The starting design was a 94-residue helical minibinder that lay with its first two helices against a glycosyl hydrolase family 32 N-terminal domain-containing protein from Clostridia. All structures and binding outcomes described here were predicted from models, not measured.

Target sequence: MEEVMHNPNQYKPIPCGVMAGWERVGNEPVFGGAMGTVFDNYVIYEDGIYKMWYSWRPVTCIVYAESTDGRNWTLPKVVLTYDEESEWECSEVSRPTIIHKDGIYHMWYTGHKWCGRHSTSVIGYATSEDGIHWHKYGKPVMVCTQPWEREMIWCPHVIWEEEENKYKMWYSGGATPKAEADAIGYAESEDGINWNKHPNNPVFKPDPNIHWEMYKVSACYVWKQDDWYYMTYLGSDSDMRAANGMARSRDGITGWQRHPDNPVFGECEGEWDCAGVCKVSVLKQEDGYLGWYNGFNHTLEEMGFLVHKGFDFDFPDYGEEREPRRGDGTCCSEINTLY

Starting binder sequence: SDMALKRKIRREYAIKIWLAGIYVKAKLREAPGDEEKADELFEAFDEEAEELKKDLADELGQVDLPEAIQGELRADVAERLEATREEAEEVAAQ

Backbone model:
């Protein structure tokens, strides 16, 4: 269509700051910096302690730290490393999900082999009694088997669904050595090891009519509240600018309703996270949510902190209109519509 | 092989020590002259160092490696911990 190049509505700017009742906390990252790039965290809260597992780029390993307030973190410990002798995780382990269930910590993670055009990535699994000392399963629990996945899958997000007595995974796929993952798939498992992929994957794809995400969607974080599955997800525009959005679905598979104010988590011009926002992890609290996100700058990724008061994320019911809620105390200056 | 396992274990602990070191040095640089913060950071490093030495001993007790190689691994970890602590002390002195 000739008019696409000249349609001003196609070039809608990415909003600065956060929406939907979320607020950035402070004007500095809560974790990262001189250690180099940290990314794709997973946080749980147990007995007064926030426990975080995250990816660390300089050595391509998984690292652990603790906090009592979600902002000040202890000396980090490397807890999972790649294995040079492995056929599938010889280059990197990263992007963990952790479930602590029945006295056992379970981790699903990404294992990479970086070998130019022969690169692969798959999903690994490990267990631990303390969240620090891990025993790897030793082989992948999920590999590429569906055409949309191409050569690489990564970013497993797993929940335990108590009422259905099963594990549910959303994962990123469609990557190659030359292209990032561009969609999200779904799978189920009774034991966390043997996974059954959805026959109509991917279950979530970029919408070509939504500029901020039109190129790729990936790296989701999924949770249940009431009768909805909610997710945060990474989106990229045609210039590979990264932001994060929200969607919800009744079954976690079909009918994903995108948030009307997406991207809910945008960059903050002139700040430490001025180049974009990637994975956003959330944690339900007694009176709302906490969040941790990967913020970009021109040098590295660092980790920022978010809060959400209450449990209403401003999703409209069918046919309803809701007023946008821009986050209070946002760091952003005016977004220049010319970018 | 015994040499392959030695290299794997050495690398694992070298990485763990390196991360602790760059964290402590970075935090010291963020708060120059703050003696209370420096004391906290060195205490945290020393606690991690003791945990790493314990973890190495436990791991070596579970593998089939010659005692000579086990001794080399323990010495290498101890030397790396000492060198890393000295680097952090130099940063604190600046």
């Amino acid at each position: 269509m000739e008019e696409v190049m000249h349609n001003p509505n196609q070039y809608k700017p990415i909003p600065c700051g956060v929406m939907a009742g979320w607020e950035r906390v402070g004007n500095e990252p809560v974790f990262g910096g001189a250690m180099g790039t940290v990314f794709d965290n997973y946080v749980i809260y147990e007995d007064g302690i926030y426990k975080m597992w995250y990816s660390w780029r300089p050595v391509t390993c998984i690292v652990y730290a603790e906090s009592t307030d979600g902002r000040n973190w202890t000396l980090p410990k490397v807890v999972l490393t790649y294995d040079e002798e492995s056929e599938w995780e010889c280059s990197e382990v990263s992007r963990p999900t952790i479930i602590h269930k029945d006295g056992i910590y379970h981790m699903w993670y990404t294992g990479h082999k970086w070998c130019g055009r022969h690169s692969t990535s798959v999903i690994g699994y490990a267990t631990s009694e303390d969240g620090i000392h891990w025993h790897k399963y030793g082989k992948p629990v999920m590999v590429c088997t569906q055409p949309w996945e191409r050569e690489m899958i990564w970013c497993p997000h797993v929940i335990w669904e108590e009422e259905e007595n099963k594990y549910k995974m959303w994962y990123s796929g469609g990557a190659t050595p030359k292209a990032e993952a561009d969609a999200i798939g779904y799978a189920e498992s009774e034991d966390g090891i043997n996974w059954n992929k959805h026959p109509n994957n991917p279950v979530f794809k970029p919408d070509p009519n939504i500029h901020w995400e039109m190129y790729k969607v990936s790296a989701c974080y999924v949770w249940k509240q009431d009768d909805w599955y909610y997710m945060t997800y990474l989106g990229s525009d045609s210039d590979m600018r990264a932001a994060n959005g929200m969607a919800r679905s009744r079954d976690g598979i079909t009918g994903w309703q995108r948030h009307p104010d997406n991207p809910v988590f945008g960059e903050c011009e002139g700040e430490w996270d001025c180049a974009g926002v990637c994975k956003v992890s959330v944690l339900k609290q007694e009176d709302g949510y906490l969040g941790w996100y990967n913020g970009f700058n021109h040098t590295l990724e660092e980790m920022g902190f978010l809060v959400h008061k209450g449990f209403d994320f401003d999703f409209p019911d069918y046919g309803e209109e809701r007023e946008p809620r821009r986050g209070d105390g946002t760091c952003c200056s005016e977004i220049n519509t010319l970018y | 092989s015994d040499m392959a396992l030695k290299r794997k274990i050495r690398r694992e602990y070298a990485i763990k020590i390196w991360l602790a070191g760059i964290y402590v040095k970075a935090k010291l640089r963020e708060a120059p002259g703050d003696e209370e913060k420096a004391d906290e950071l060195f205490e945290a490093f020393d606690e991690e160092a003791e945990e790493l030495k314990k973890d190495l001993a436990d791991e070596l007790g579970q593998v089939d490696l010659p005692e000579a190689i086990q001794g080399e691994l323990r010495a290498d970890v101890a030397e790396r911990l000492e060198a890393t602590r000295e680097e952090a002390e130099e940063v604190a002195a600046q």

Helix 1 supplied most of the interface. Its Ile15, Trp18, Leu19, Ile22 and Tyr23 covered a nonpolar patch that included the target's Met35, Trp56, Val59, Leu75, Pro76 and Val78. At one end, the binder's Lys8 and Arg11 formed salt bridges with Asp83 and Glu84 in an acidic target loop. From helix 2, Glu48 paired with the target's Lys77, and Asp55 hydrogen-bonded to its His133. Each mutant was built on the best design so far, called the reference, and compared with it.

The Leu19→Thr + Ile22→Trp + Asp55→Gln mutant was predicted to be a far weaker binder than the reference. Leu19 had rested on the target's Trp56, Val63, Pro76 and Val78, Ile22 on Met35 and Trp56, and Asp55 on His133. The mutant had no reliable pose from which to read new contacts. Tryptophan may have been too bulky at position 22, but the three effects could not be separated.

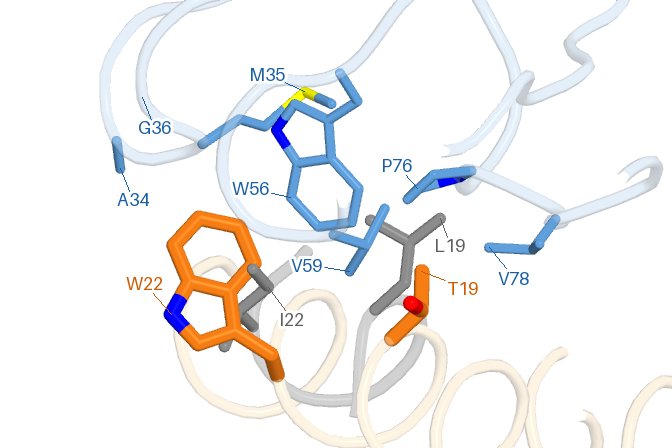
Leu19→Thr and Ile22→Trp near the target's Met35, Trp56 and Val78, with old side chains in gray, new ones in orange and target residues in blue. Here and below, any dashes link polar atoms that lie close in one sampled model; the description keeps to bonds found in a majority of the models.

With Arg11→Phe + Trp18→Tyr, the complex was expected to form far less readily, and the model could not place the binder with confidence. Phenylalanine could reproduce neither the hydrogen bond from Arg11 to the target's Tyr82 nor the salt bridge to Glu84, a plausible cost. Tyrosine offered a smaller ring where Trp18 had covered the target's Trp56, Pro58 and Val59.

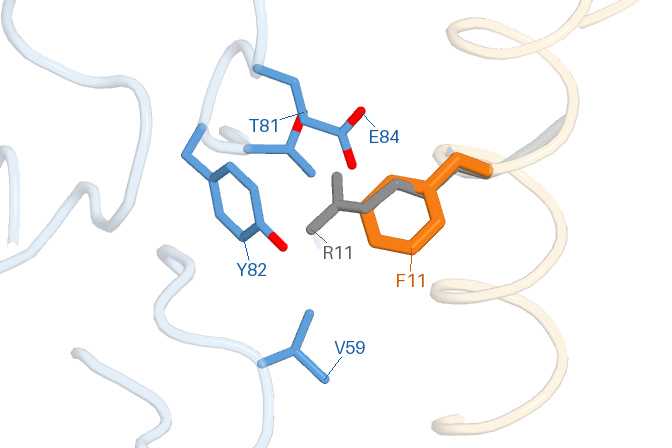
Arg11→Phe, overlaid on the reference pose, beside the target's Tyr82 and Glu84.

In the model, Ile15→Trp + Leu19→Val + Tyr23→Gln appeared to compromise binding severely, leaving the pose uncertain. Ile15 had fitted against the target's Val59 and Val78, where an indole might be crowded, and valine shortened the side chain at position 19. Glutamine removed the ring with which Tyr23 had lain on the target's Met35, Leu75 and Pro76 while hydrogen-bonding to the Trp73 backbone.

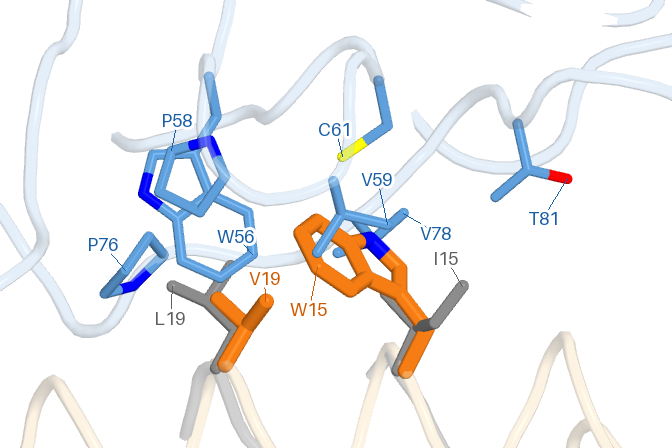
Ile15→Trp and Leu19→Val, overlaid on the reference pose, near the target's Trp56, Val59 and Val78.

The Lys16→Ala + Leu19→Ile mutant was computed to bind far more weakly than the reference and had no dependable pose. Alanine lacked the long chain that Lys16 had laid against the target's Val78. Isoleucine kept the size of leucine but branched closer to the backbone, which may have fitted poorly. Either substitution could have been responsible.

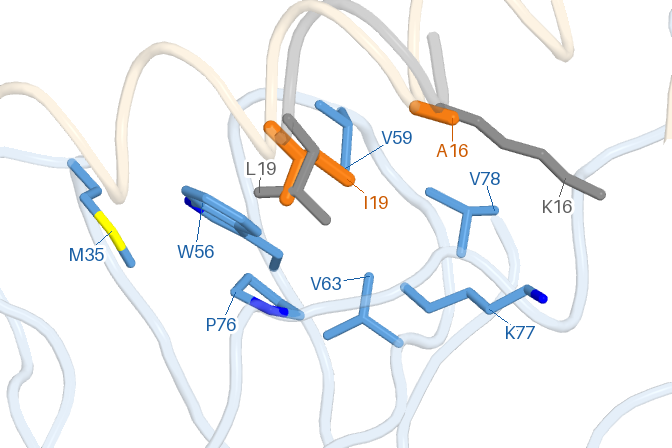
Lys16→Ala and Leu19→Ile with the target's Trp56, Pro76 and Val78.

After Ala20→Met + Tyr23→Ser, the complex was predicted to form much less readily, with no settled binding position. Ala20 had sat directly against the target's Leu75, perhaps leaving little room for methionine. Serine retained a hydroxyl group but had neither the reach nor the flat surface of tyrosine.

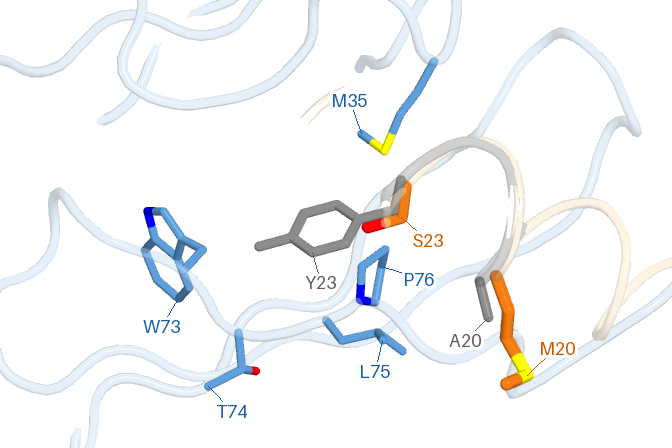
Ala20→Met and Tyr23→Ser, overlaid on the reference pose, near the target's Met35, Trp73 and Leu75.

Lys8→Arg + Lys16→Met + Tyr23→Thr appeared to impair modelled binding greatly, and no trustworthy pose emerged. Arginine preserved the charge facing the target's Asp83, and methionine preserved a long chain for its Val78. Loss of the Tyr23 ring was the most drastic chemical change and thus a reasonable suspect, though it was not tested alone.

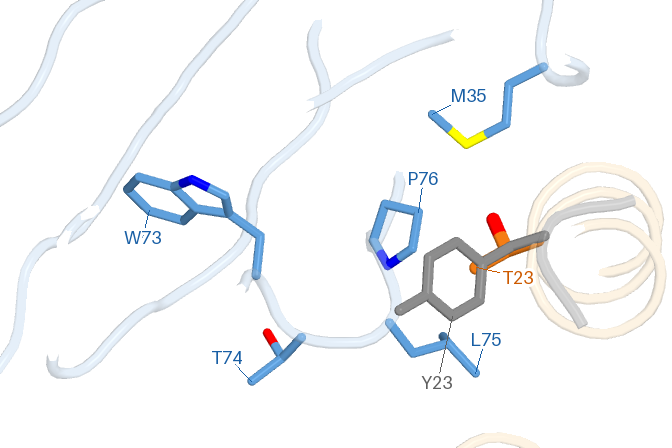
Tyr23→Thr, overlaid on the reference pose, beside the target's Met35, Leu75 and Pro76.

The Arg11→Leu + Tyr23→Asp mutant was also predicted to be a much weaker binder, with an unresolved pose. Leucine removed the positive charge that had paired with the target's Glu84. Aspartate brought a short, charged group to the nonpolar surface of its Leu75 and Pro76, where shedding water would probably be costly.

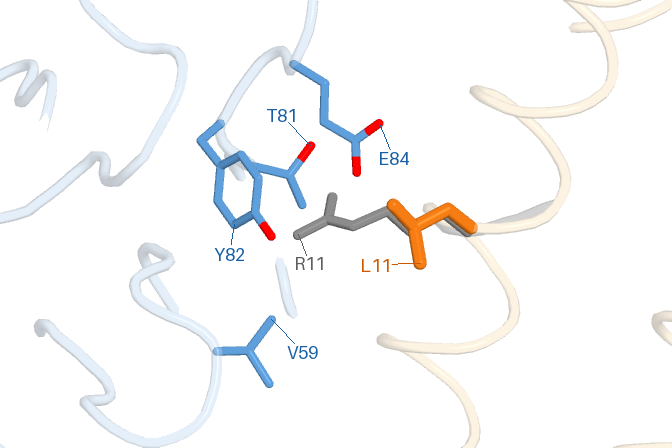
Arg11→Leu, overlaid on the reference pose, near the target's Tyr82 and Glu84.

With Trp18→Arg + Ala44→Glu, the complex was expected to form more readily, and this mutant became the reference. Arg18 only grazed the target's Trp56, Pro58 and Val59, which tryptophan had covered. On helix 2, however, Ala44 had scarcely reached the target's Leu75, whereas Glu44 leaned on it and hydrogen-bonded to its backbone. The binder's Lys16 also gained a hydrogen bond to the Val78 backbone, while Tyr23 lost its bond to Trp73. The new backbone bonds may have outweighed the losses, but neither substitution could be credited alone.

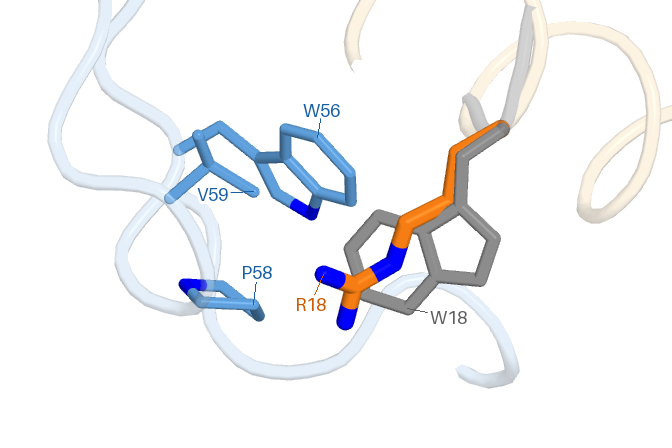
Trp18→Arg beside the target's Trp56, Pro58 and Val59.

Val24→Leu + Glu44→Ser appeared to weaken predicted binding sharply. Val24 had only brushed the target's Leu75, and neither Leu24 nor Ser44 kept a lasting contact with the target. The bond from Lys16 to the Val78 backbone disappeared, as did the contacts of Ala20 with Leu75 and Ile22 with Met35. New packing on the target's Lys77 and Glu84 evidently did not compensate. Serine, like the original alanine, was probably too short to engage Leu75.

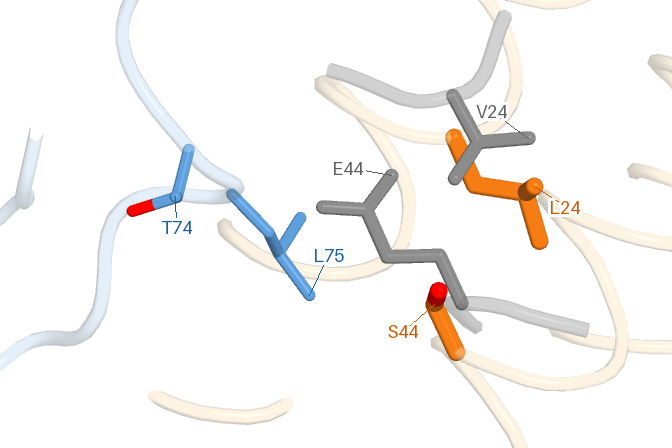
Val24→Leu and Glu44→Ser near the target's Thr74 and Leu75.

The Arg7→Tyr + Glu48→Arg mutant was computed to bind far more weakly than the reference. On helix 1, Tyr7 lost the marginal contact of Arg7 with the target's Glu85. Arg48 hydrogen-bonded to the backbone of the target's Leu75 and Pro76, but it replaced the salt bridge to Lys77 with a close approach of like charges. Tyr23 recovered its bond to Trp73, while Lys16 lost its bond to Val78. Repulsion from Lys77 was a likely explanation, showing how added hydrogen bonds can accompany a poorer prediction.

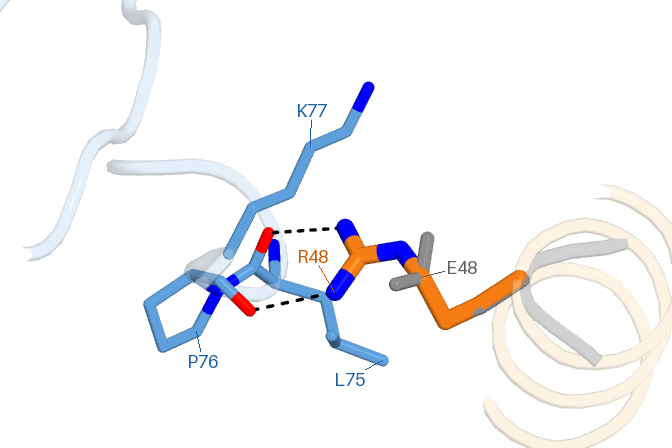
Glu48→Arg with the target's Leu75, Pro76 and Lys77.

After Arg18→Leu + Ile22→Phe + Val24→Ile, the complex was predicted to form far less readily and could not be modelled with confidence. Arg18 and Val24 had made only light contact, so the old contacts said little about their replacements. Phenylalanine, like tryptophan earlier, may have overfilled the space that Ile22 occupied beside the target's Trp56.

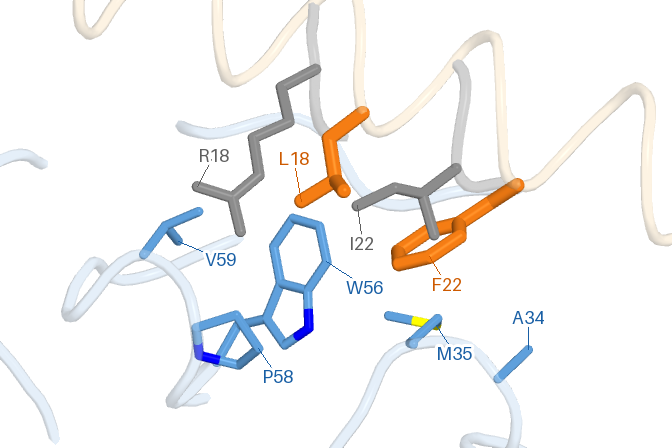
Arg18→Leu and Ile22→Phe near the target's Met35, Trp56 and Pro58.

In the model, Arg11→Glu + Ala20→Leu + Tyr23→Lys appeared to compromise binding heavily and gave no credible pose. Glutamate reversed the charge facing the target's Glu84, leucine enlarged a small side chain touching Leu75, and lysine removed the ring then resting on Thr74, Leu75 and Pro76. Any of these could have contributed.

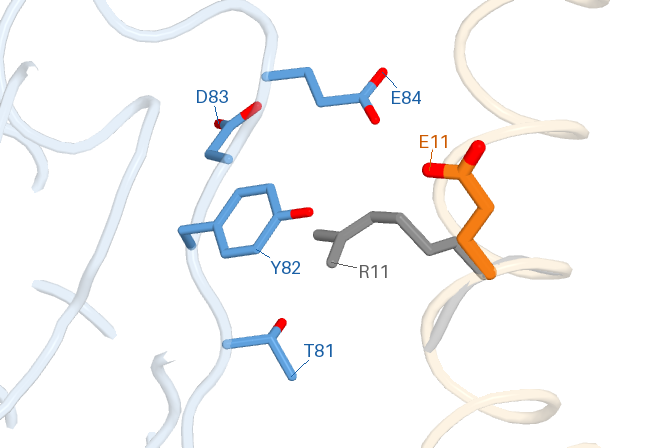
Arg11→Glu, overlaid on the reference pose, beside the target's Asp83 and Glu84.

The Ala4→Lys + Arg18→Phe + Arg74→Lys mutant was predicted to be a far weaker binder, again without a reliable pose. Neither Ala4 on helix 1 nor Arg74 on helix 3 had been in regular contact with the target. Phenylalanine might have seemed suited to the target's Trp56, Pro58 and Val59, and the contacts did not explain the result.

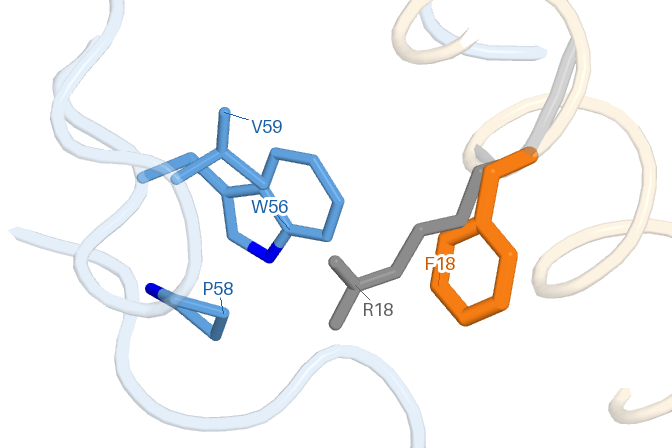
Arg18→Phe, overlaid on the reference pose, near the target's Trp56, Pro58 and Val59.

With Ala4→Lys + Leu19→Gly + Ala83→Glu, the complex was expected to form more readily, and all three substitutions were carried into a new reference. Lys4 reached the target's Glu85, adding positive charge beside the acidic loop, while the binder's position 83, on helix 3, remained out of contact. Gly19 gave up the extensive packing of leucine and merely skimmed the target's Trp56 and Val59.

Neighboring contacts shifted as well. Ile15 gained the target's Thr81 and Tyr82, Arg11 moved its packing from Tyr82 to Glu84, Ala20 left Leu75, and Tyr23 left Thr74. Removing the side chain at position 19 may have let helix 1 settle differently, as threonine, valine and isoleucine might not have allowed. Glycine usually destabilizes helices, however, and its own contribution was not isolated.

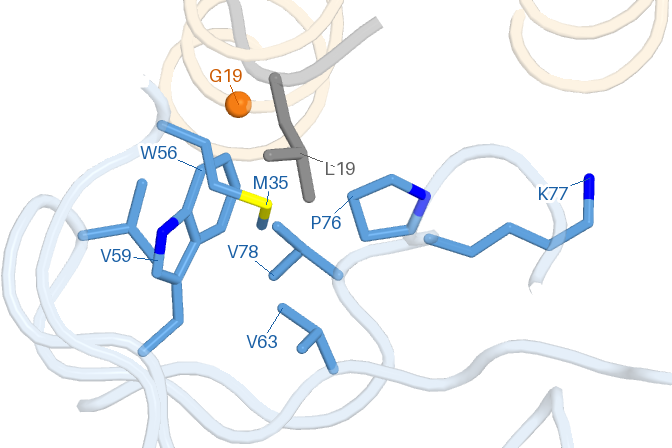
Leu19→Gly with the target's Trp56, Val59, Pro76 and Val78.

Glu30→Phe + Phe45→Tyr appeared to reduce predicted binding, and the reference was kept. On helix 1, Glu30 had rested on the target's Ala34 and hydrogen-bonded to its backbone. Phe30 could not make that bond and hardly met Ala34. Position 45, on helix 2, only brushed the target's Leu75 with either ring, so the change at position 30 seemed the likelier cause.

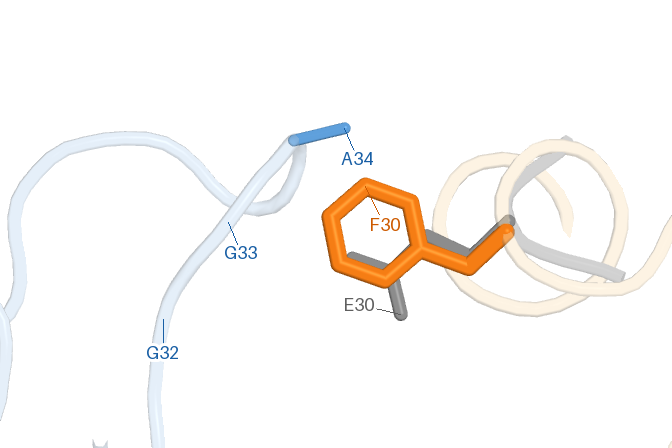
Glu30→Phe beside the target's Gly32, Gly33 and Ala34.

The best design overall therefore carried Ala4→Lys + Trp18→Arg + Leu19→Gly + Ala44→Glu + Ala83→Glu. It was predicted to bind far better than the starting design, with a confidently modelled interface.

Final binder sequence: SDMKLKRKIRREYAIKIRGAGIYVKAKLREAPGDEEKADELFEEFDEEAEELKKDLADELGQVDLPEAIQGELRADVAERLEETREEAEEVAAQ

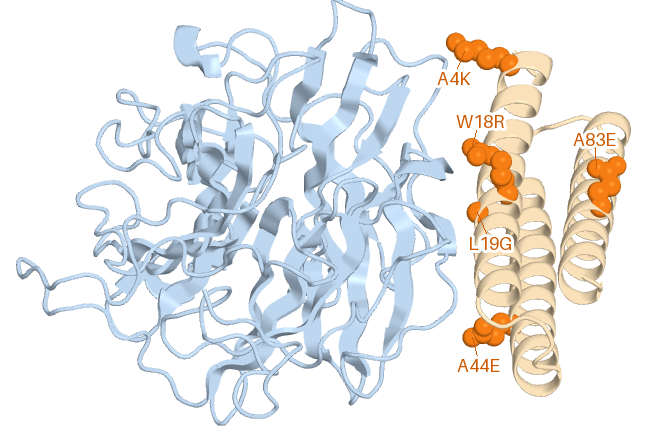
The whole final complex, with the target in pale blue, the binder in pale orange and the side chains that differ from the start as orange spheres.

For this target, the predictions favored a nonpolar center on helix 1: Ile15 against the target's Cys61, Val78, Thr81 and Tyr82, Ile22 against Trp56, the Tyr23 ring over Met35, Leu75 and Pro76, and Ala26 against Ala34 and Met35. Glycine was tolerated at position 19. Around this center they favored long polar side chains, with Lys16, Arg18 and Glu30 hydrogen-bonding in the final model to the target backbone at Val78, Pro58 and Ala34, respectively. Charges were complementary: the binder's Lys4, Lys8 and Arg11 faced the acidic loop from Asp83 to Glu85, and its Glu48 and Glu51 paired with Lys77. Glu44 lay on the target's Leu75, and Asp55 bonded to His133.

The predictions disfavored mutants that removed the Arg11 charge or the Tyr23 ring, enlarged positions 15, 20 or 22, replaced Arg18 or Glu30 with a nonpolar residue, shortened Lys16 or Glu44, or set a positive charge against the target's Lys77. Because every mutant combined substitutions, these preferences remained inferences rather than rules established one position at a time.